The target was a bacterial SCP orthologue domain-containing protein from Actinomycetes, possibly a single domain of it: MARALDETRARAALAEFARAGTLARADLFLAARYALAELERLHPGRSVEVRLPPAGAVQVIAGPTHTRGTPPNVVECRPQVWLQLALGLRSWQDACASGDVQWSGTRADLSAYVPYLDKE

The starting design was a minibinder of 71 residues: EDEFEKLFDEEEVEDAKEFAKYYIERYGLKKKHYYKLLKFFLEELEKEEEEDSKNSREFFRSLRNLIRKLQ

A model of the two together, with the target as the first chain:
Amino acid sequence: MARALDETRARAALAEFARAGTLARADLFLAARYALAELERLHPGRSVEVRLPPAGAVQVIAGPTHTRGTPPNVVECRPQVWLQLALGLRSWQDACASGDVQWSGTRADLSAYVPYLDKE
Amino acid sequence: EDEFEKLFDEEEVEDAKEFAKYYIERYGLKKKHYYKLLKFFLEELEKEEEEDSKNSREFFRSLRNLIRKLQ
């Protein structure tokens, strides 16, 4: 059974993460799921999958849906890394260079889509 | 298995369970492998709690290796 997304708690967690750089793990995963839901709201579509194990995953961004015989467009990173990107605390380029973001597929460069969350 | 799960916050366990199910479906894995994925996620959370951190590259390498074995 999917748990409801508590937006008020999630926004509070994001504000704390922006100030402290860390969160209690349940709040971290909640904030990460909220960040994915906001990405989908801003850029609806099914052309890119973003996975933040074990917190959640989403499909986003308009464009061709993955078809059989082509590599899927996938972005993978840990929940804390995605929050850093979404809040603008870390650049896409630095996260990819460090190996904290791993992506594959011709459309999985999301540098133009981060940041997108308010630090408050 | 249930005793191992009690070492974690209930919300963390639920998140790990949901993501293990996600990977079973995403990769077309047999349902019996659900517990192997769940165990992997919980063990990684335990390592992170103990500050024996490993970088994201190592985490995803281990996850990909597990998925490959289960396919």

The site centred on target P53 and P54. Binder helix 2 ran from target R3 and F29, across these prolines, to E49 and R51. Helix 3 met the prolines and target R25, while helix 4 lay against target E76 to R78 and S98 to Q102.

All structures and changes in binding described here were predicted, not measured. Each trial was compared with the parent sequence, the best design up to that point, which was replaced only when a variant ranked higher.

## Trial 1: D9E and E18M

Binder D9, in a loop, grazed target A26, and E18 in helix 2 only just reached target M1. The double mutant ranked lower. E9 had no stable partner, while M18 rested against target R3. Elsewhere, binder E11 left target A26 and binder R64 lost its hydrogen bond to target Q102, losses that may have outweighed the new packing.

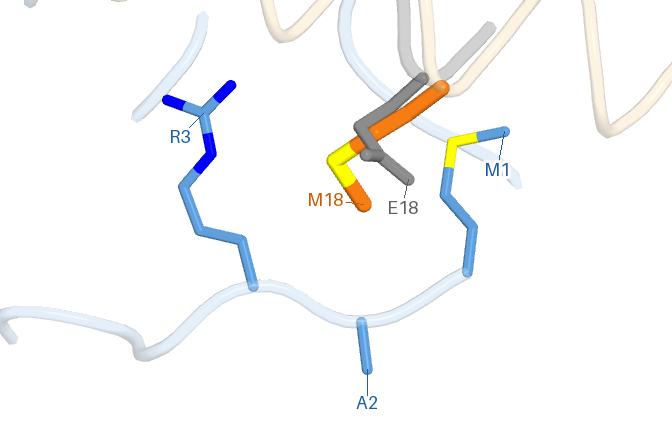
E18M beside target M1, A2 and R3, with the old side chain gray, the new one orange and target residues blue. Each close-up shows one of several predicted models, with close polar atoms joined by dashes; the discussion ignores those that don't recur across predictions.

## Trial 2: Y22D and F60N

Y22 in helix 2 hydrogen-bonded to target E49 and lay against A57. F60 in helix 4 nestled among target P53, E76, C77, R78 and Q102. Predicted affinity was far lower, and the binder could not be placed reliably. Small polar groups probably could not replace the broad ring surfaces, though the two effects were not separated.

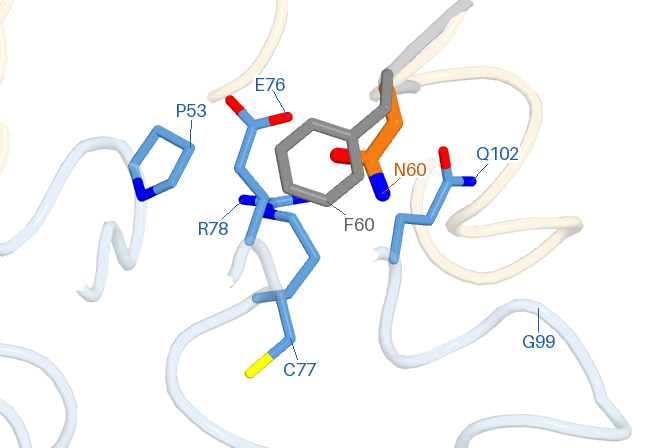
F60N laid onto the parent's pose, among target P53, E76, C77, R78 and Q102.

## Trial 3: E12Q, L45F and F60V

E12 in helix 2 formed a salt bridge with target R25. L45 in helix 3 touched target R25 and F29, with a backbone hydrogen bond to R25, and F60 occupied its patch beside target P53. This variant ranked far lower, with no dependable binding geometry. Loss of the F60 ring, shared with the previous trial, was one plausible cause.

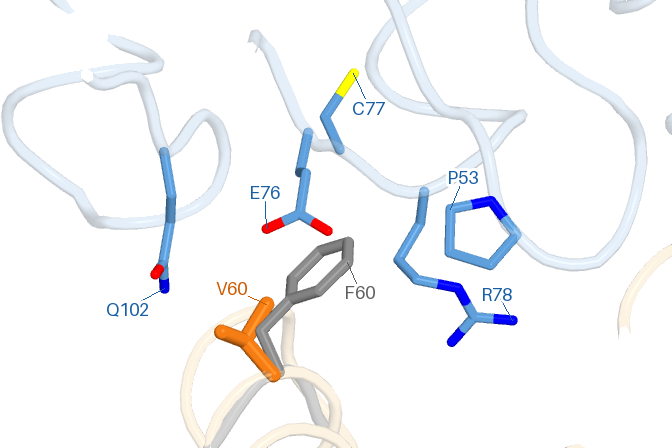
F60V superimposed on the parent's pose, with target P53, E76, R78 and Q102.

## Trial 4: Y22V

Binder Y22, the partner of target E49 and A57, was mutated alone. Predicted affinity was lower. V22 made no hydrogen bond and only brushed target A57, suggesting that a short, branched side chain lacked the reach to cover these strands.

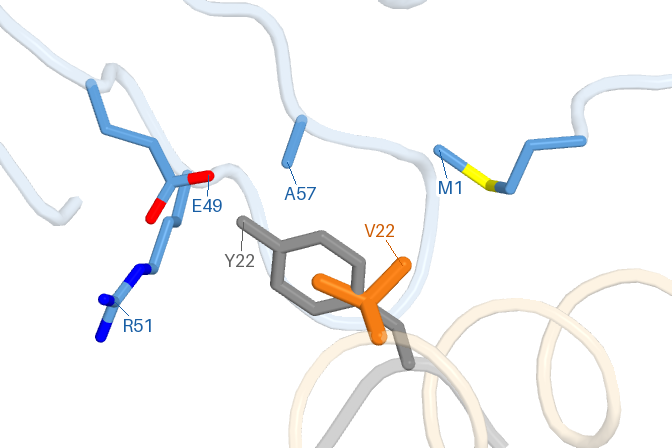
Y22V facing target E49, R51 and A57.

## Trial 5: E14K and L45R

E14 in helix 2 leaned on target R3, and L45 on target R25 and F29. The pair ranked lower, and the binder shifted. K14 held no steady contact. R45 hydrogen-bonded to the backbone of target P54 but came close to target R33. Added positive charge probably suited this arginine-rich surface poorly.

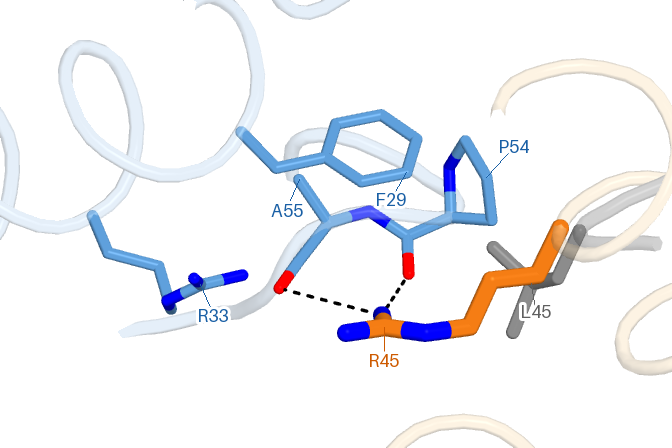
L45R near target F29, R33 and P54, with the old binder laid onto the new pose.

## Trial 6: D9N

Loop residue D9 made only glancing contact with target A26. With the amide in its place, the ranking was about the same. N9 skimmed the same alanine, so the charge at this peripheral position seemed to matter little. The parent sequence was kept.

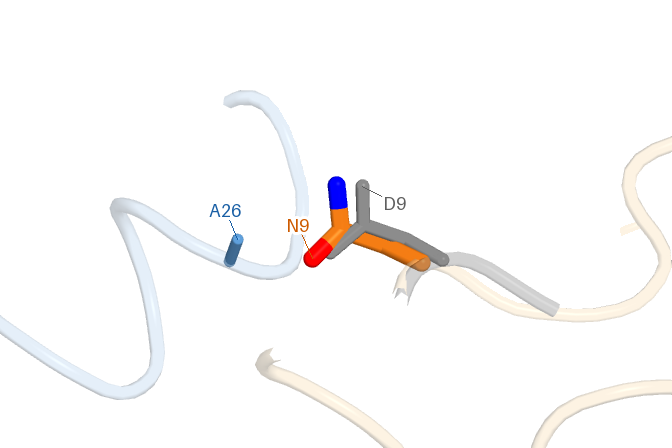
D9N next to target A26.

## Trial 7: E18Q, E49D and R57K

Binder E18 grazed target M1, binder E49 in helix 3 paired with target R25, and R57 in helix 4 hydrogen-bonded to the backbone of target S98. Together the mutations lowered predicted affinity. D49 kept the salt bridge and Q18 brushed target A2 and R3, but K57 lost the backbone bond, and binder R64 let go of target Q102. Weaker anchoring of helix 4 was a possible explanation.

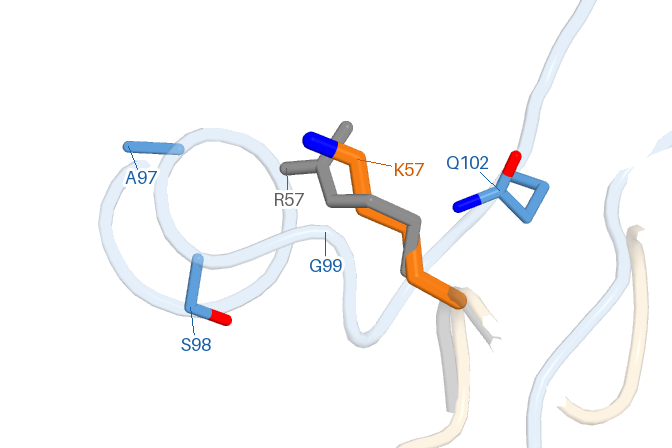
R57K beside target S98, G99 and Q102.

## Trial 8: Y22F

This mutation removed the hydroxyl from binder Y22, which hydrogen-bonded to target E49 and touched A57. The variant ranked higher and became the parent sequence. F22 lay across target E49, R51 and A57. Taken with Y22V, this suggested that the ring was the useful part: it could cover the aliphatic stems of charged side chains, without the cost of stripping water from a hydroxyl.

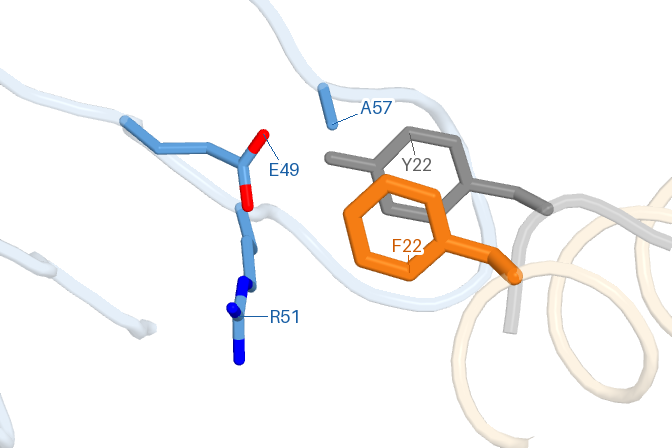
Y22F against target E49, R51 and A57.

## Trial 9: F19Y and F22D

In helix 2, F19 covered target P53, P54 and G56, and F22 covered target E49, R51 and A57. The ranking was far lower, and no trustworthy pose emerged. Aspartate again removed the ring and would have put an acid near target E49, a likely penalty. The effect of the added hydroxyl at position 19 remained unknown.

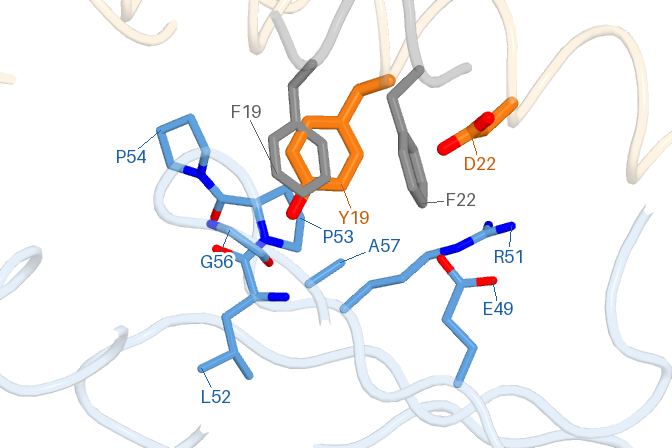
F19Y and F22D with target E49, R51, P53, P54 and A57.

## Trial 10: K30H and L45M

Binder K30 sat in a loop with no lasting target contact, while L45 rested on target R25 and F29. Predicted affinity came out far lower. Yet H30 also stayed clear of the target, and M45 kept the leucine's contacts and added target P54. The contacts did not explain the drop.

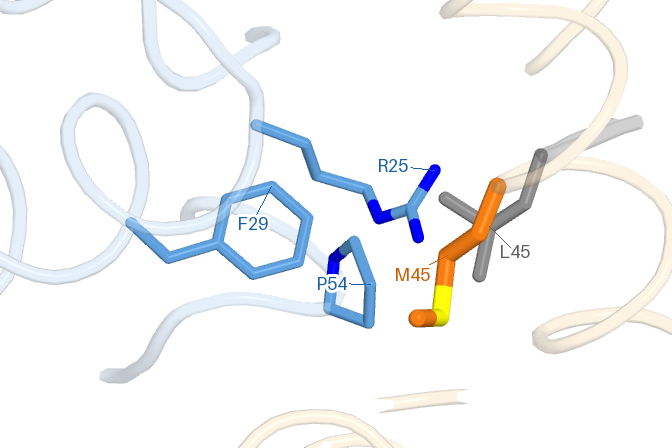
L45M among target R25, F29 and P54.

## Trial 11: D15A, F19M and K21E

Along helix 2, D15 formed a salt bridge with target R33, F19 covered target P53, P54 and G56, and K21 had no regular partner. Predicted affinity was essentially unchanged, so the mutations were not kept. A15 touched target F29, M19 took over the ring's contacts, and E21 remained free. Neither the salt bridge nor an aromatic residue at 19 appeared essential, although opposing effects could have cancelled.

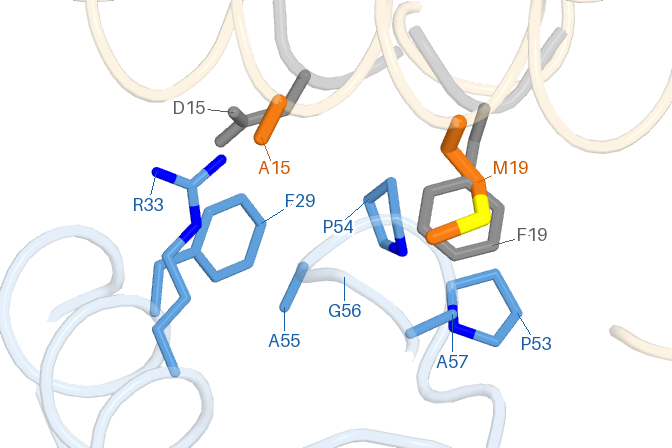
F19M and D15A near target F29, R33, P53, P54 and G56.

## Trial 12: Y23F

Y23 in helix 2 hydrogen-bonded to target E76. Without its hydroxyl, the design ranked far lower. F23 settled against target R51, the pose moved, and binder F22 lost its own contact with that arginine. The bond to E76 probably held the helix in register. The same substitution thus had opposite effects at neighbouring positions, so each hydrogen bond had to be judged in its own setting.

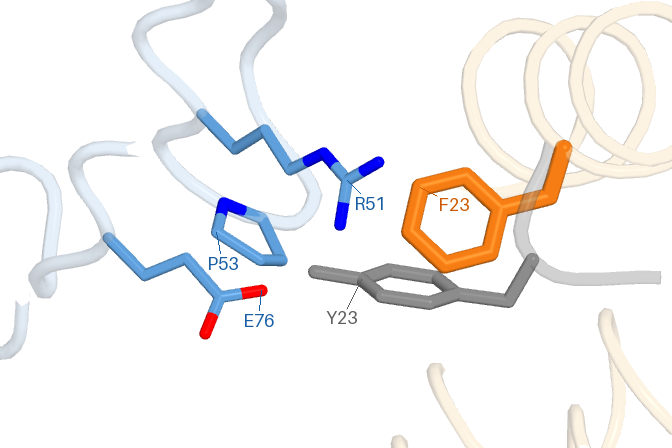
Y23F with target R51, P53 and E76.

## Trial 13: E12D and F60W

Binder E12 paired with target R25, and F60 fitted between target P53, E76, C77, R78 and Q102. Predicted affinity was much lower, and the binder's placement was uncertain. Tryptophan may have been too large for a space that suited phenylalanine, though the shorter acid at 12 could have contributed.

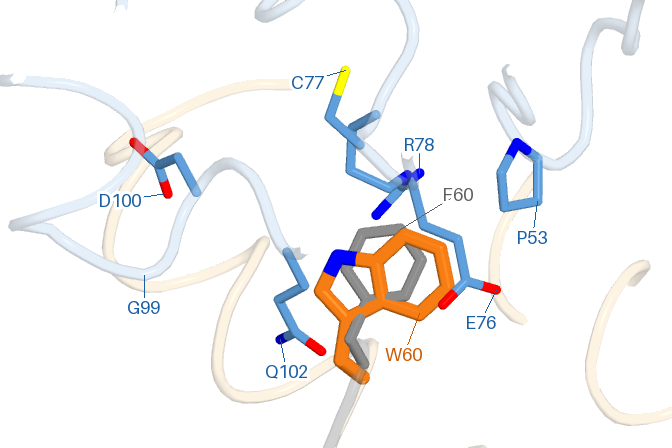
F60W among target P53, E76, C77, R78 and Q102.

## Trial 14: E12D, L45I and S56G

Binder E12 and L45 both engaged target R25, and S56 in helix 4 touched target D100. The combination ranked lower. D12 retained the salt bridge, I45 packed against target R25, F29 and P54 without the backbone hydrogen bond, and G56 made only faint contacts. Isoleucine and glycine also favor helices less than the residues they replaced, which may have added to the cost. Because D12 allowed a defined pose here, F60W became the likelier culprit in trial 13.

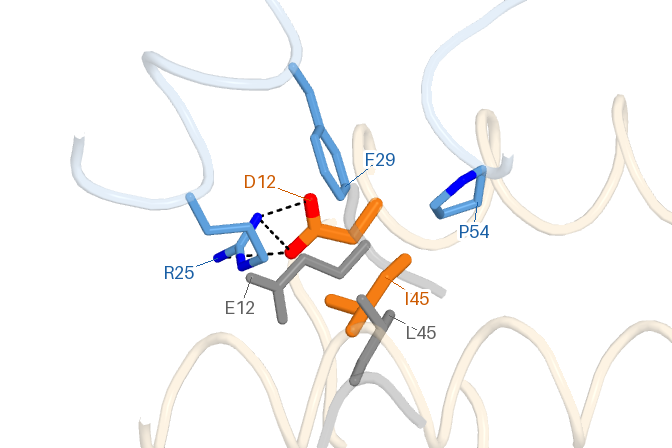
L45I and E12D beside target R25, F29 and P54.

## Trial 15: K54V and F59W

Binder K54 lay in a loop without a steady partner, and F59 in helix 4 contacted target P53 and R78. Predicted affinity was higher, and both mutations entered the parent sequence. W59 kept the same partners, while V54 lightly touched target R78 and Q80. The larger ring may have covered the proline and arginine more fully, and removing a lysine near R78 may have eased repulsion. Neither was tested alone.

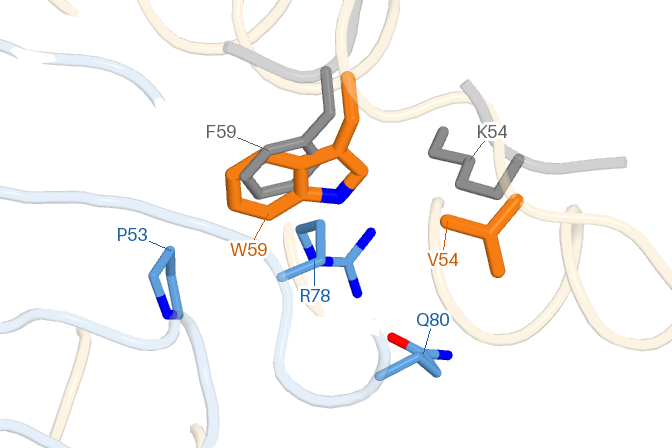
F59W and K54V with target P53, R78 and Q80.

## Trial 16: D15I and R57N

Binder D15 now formed salt bridges with target R3 and R33 and touched F29, while R57 bonded to the backbone of target S98. The variant ranked far lower. N57 preserved that bond and added contact with target G99. I15 pressed against target R33 and A55, and binder E11 lost its backbone hydrogen bond to target R3. Since alanine had been tolerated at 15, branched nonpolar bulk seemed a likelier problem than loss of charge alone.

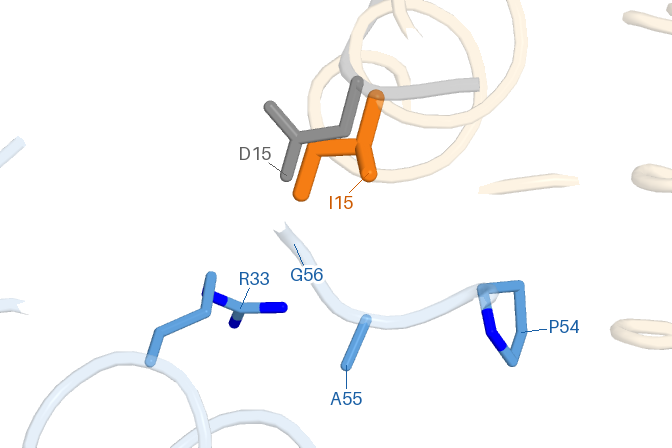
D15I near target R33, P54 and A55, with the old binder superimposed on the new pose.

## Trial 17: E12V, D15S and F19M

In helix 2, E12 contacted target R25, A26 and F29, D15 bridged target R3 and R33, and F19 covered target L52, P53, P54 and G56. The triple mutant ranked higher and became the parent sequence.

V12 gave up a salt bridge but still packed against target R25 and F29. S15 hydrogen-bonded to target R3 and the backbone of A55, and M19 stretched over target P53, P54, G56 and A57. Binder E11 and E18 gained salt bridges to target R33 and R3, respectively. Smaller or more flexible side chains may have let the helix seat better while neighbouring acids served the arginines, but no single mutation could be credited.

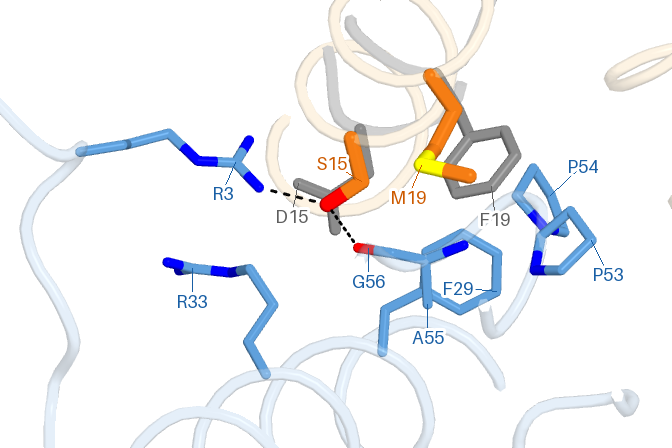
F19M and D15S with target R3, F29, P53, P54 and A55.

## Trial 18: L45M and S56D

Binder L45 lay against target R25, F29 and P54, and S56 hydrogen-bonded to target D100. The ranking hardly moved, and the parent sequence stood. M45 retained target R25 and F29. D56 lost the hydrogen bond and sat near the like charge of target D100, perhaps offset by new contact with R78. Methionine at 45 was tolerated here, so the drop in trial 10 may have reflected K30H or the different background.

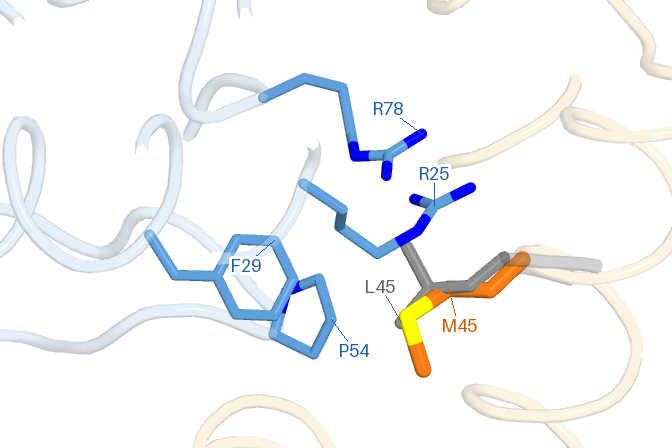
L45M with target R25, F29, P54 and R78.

## The final design and what the target favored

The best design came from trial 17 and ranked far higher than the start, carrying E12V, D15S, F19M, Y22F, K54V and F59W: EDEFEKLFDEEVVESAKEMAKFYIERYGLKKKHYYKLLKFFLEELEKEEEEDSVNSREWFRSLRNLIRKLQ

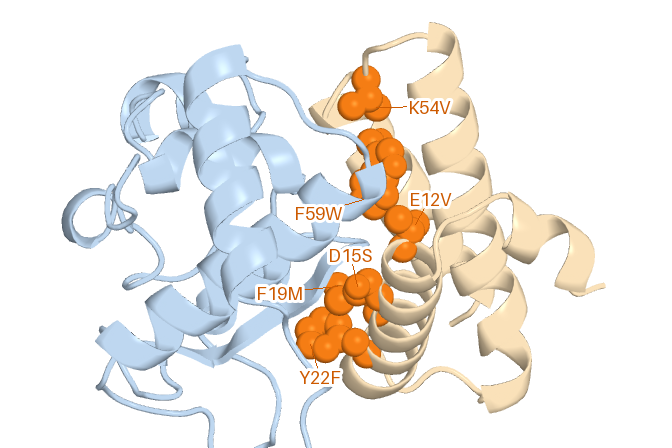
The final complex, with the target pale blue, the binder pale orange and side chains that differ from the start as orange spheres.

The predictions favored a nonpolar cover over target P53, P54 and the nearby strands, supplied by binder M19, F22, F41, L45, W59 and F60. Position 22 did best with phenylalanine, 19 accepted phenylalanine or methionine, and 59 accommodated tryptophan alongside V54. No variant at 45 improved on leucine. Every variant that replaced F60 ranked far lower, although each carried other mutations.

Around this core, the clearest polar preference was tyrosine at 23, bonded to target E76. Position 15 suited a small side chain, with serine in the best design, and 12 could be valine. The favored design also kept S56 and R57 against the target's S98 to D100 stretch, and set the acids E11, E18, E48 and E49 opposite target arginines.

The predictions argued against shrinking residue 22 or removing the hydroxyl at 23. On the weaker evidence of combined mutations, they also disfavored resizing F60, placing branched bulk at 15, and adding positive charge at 14 and 45.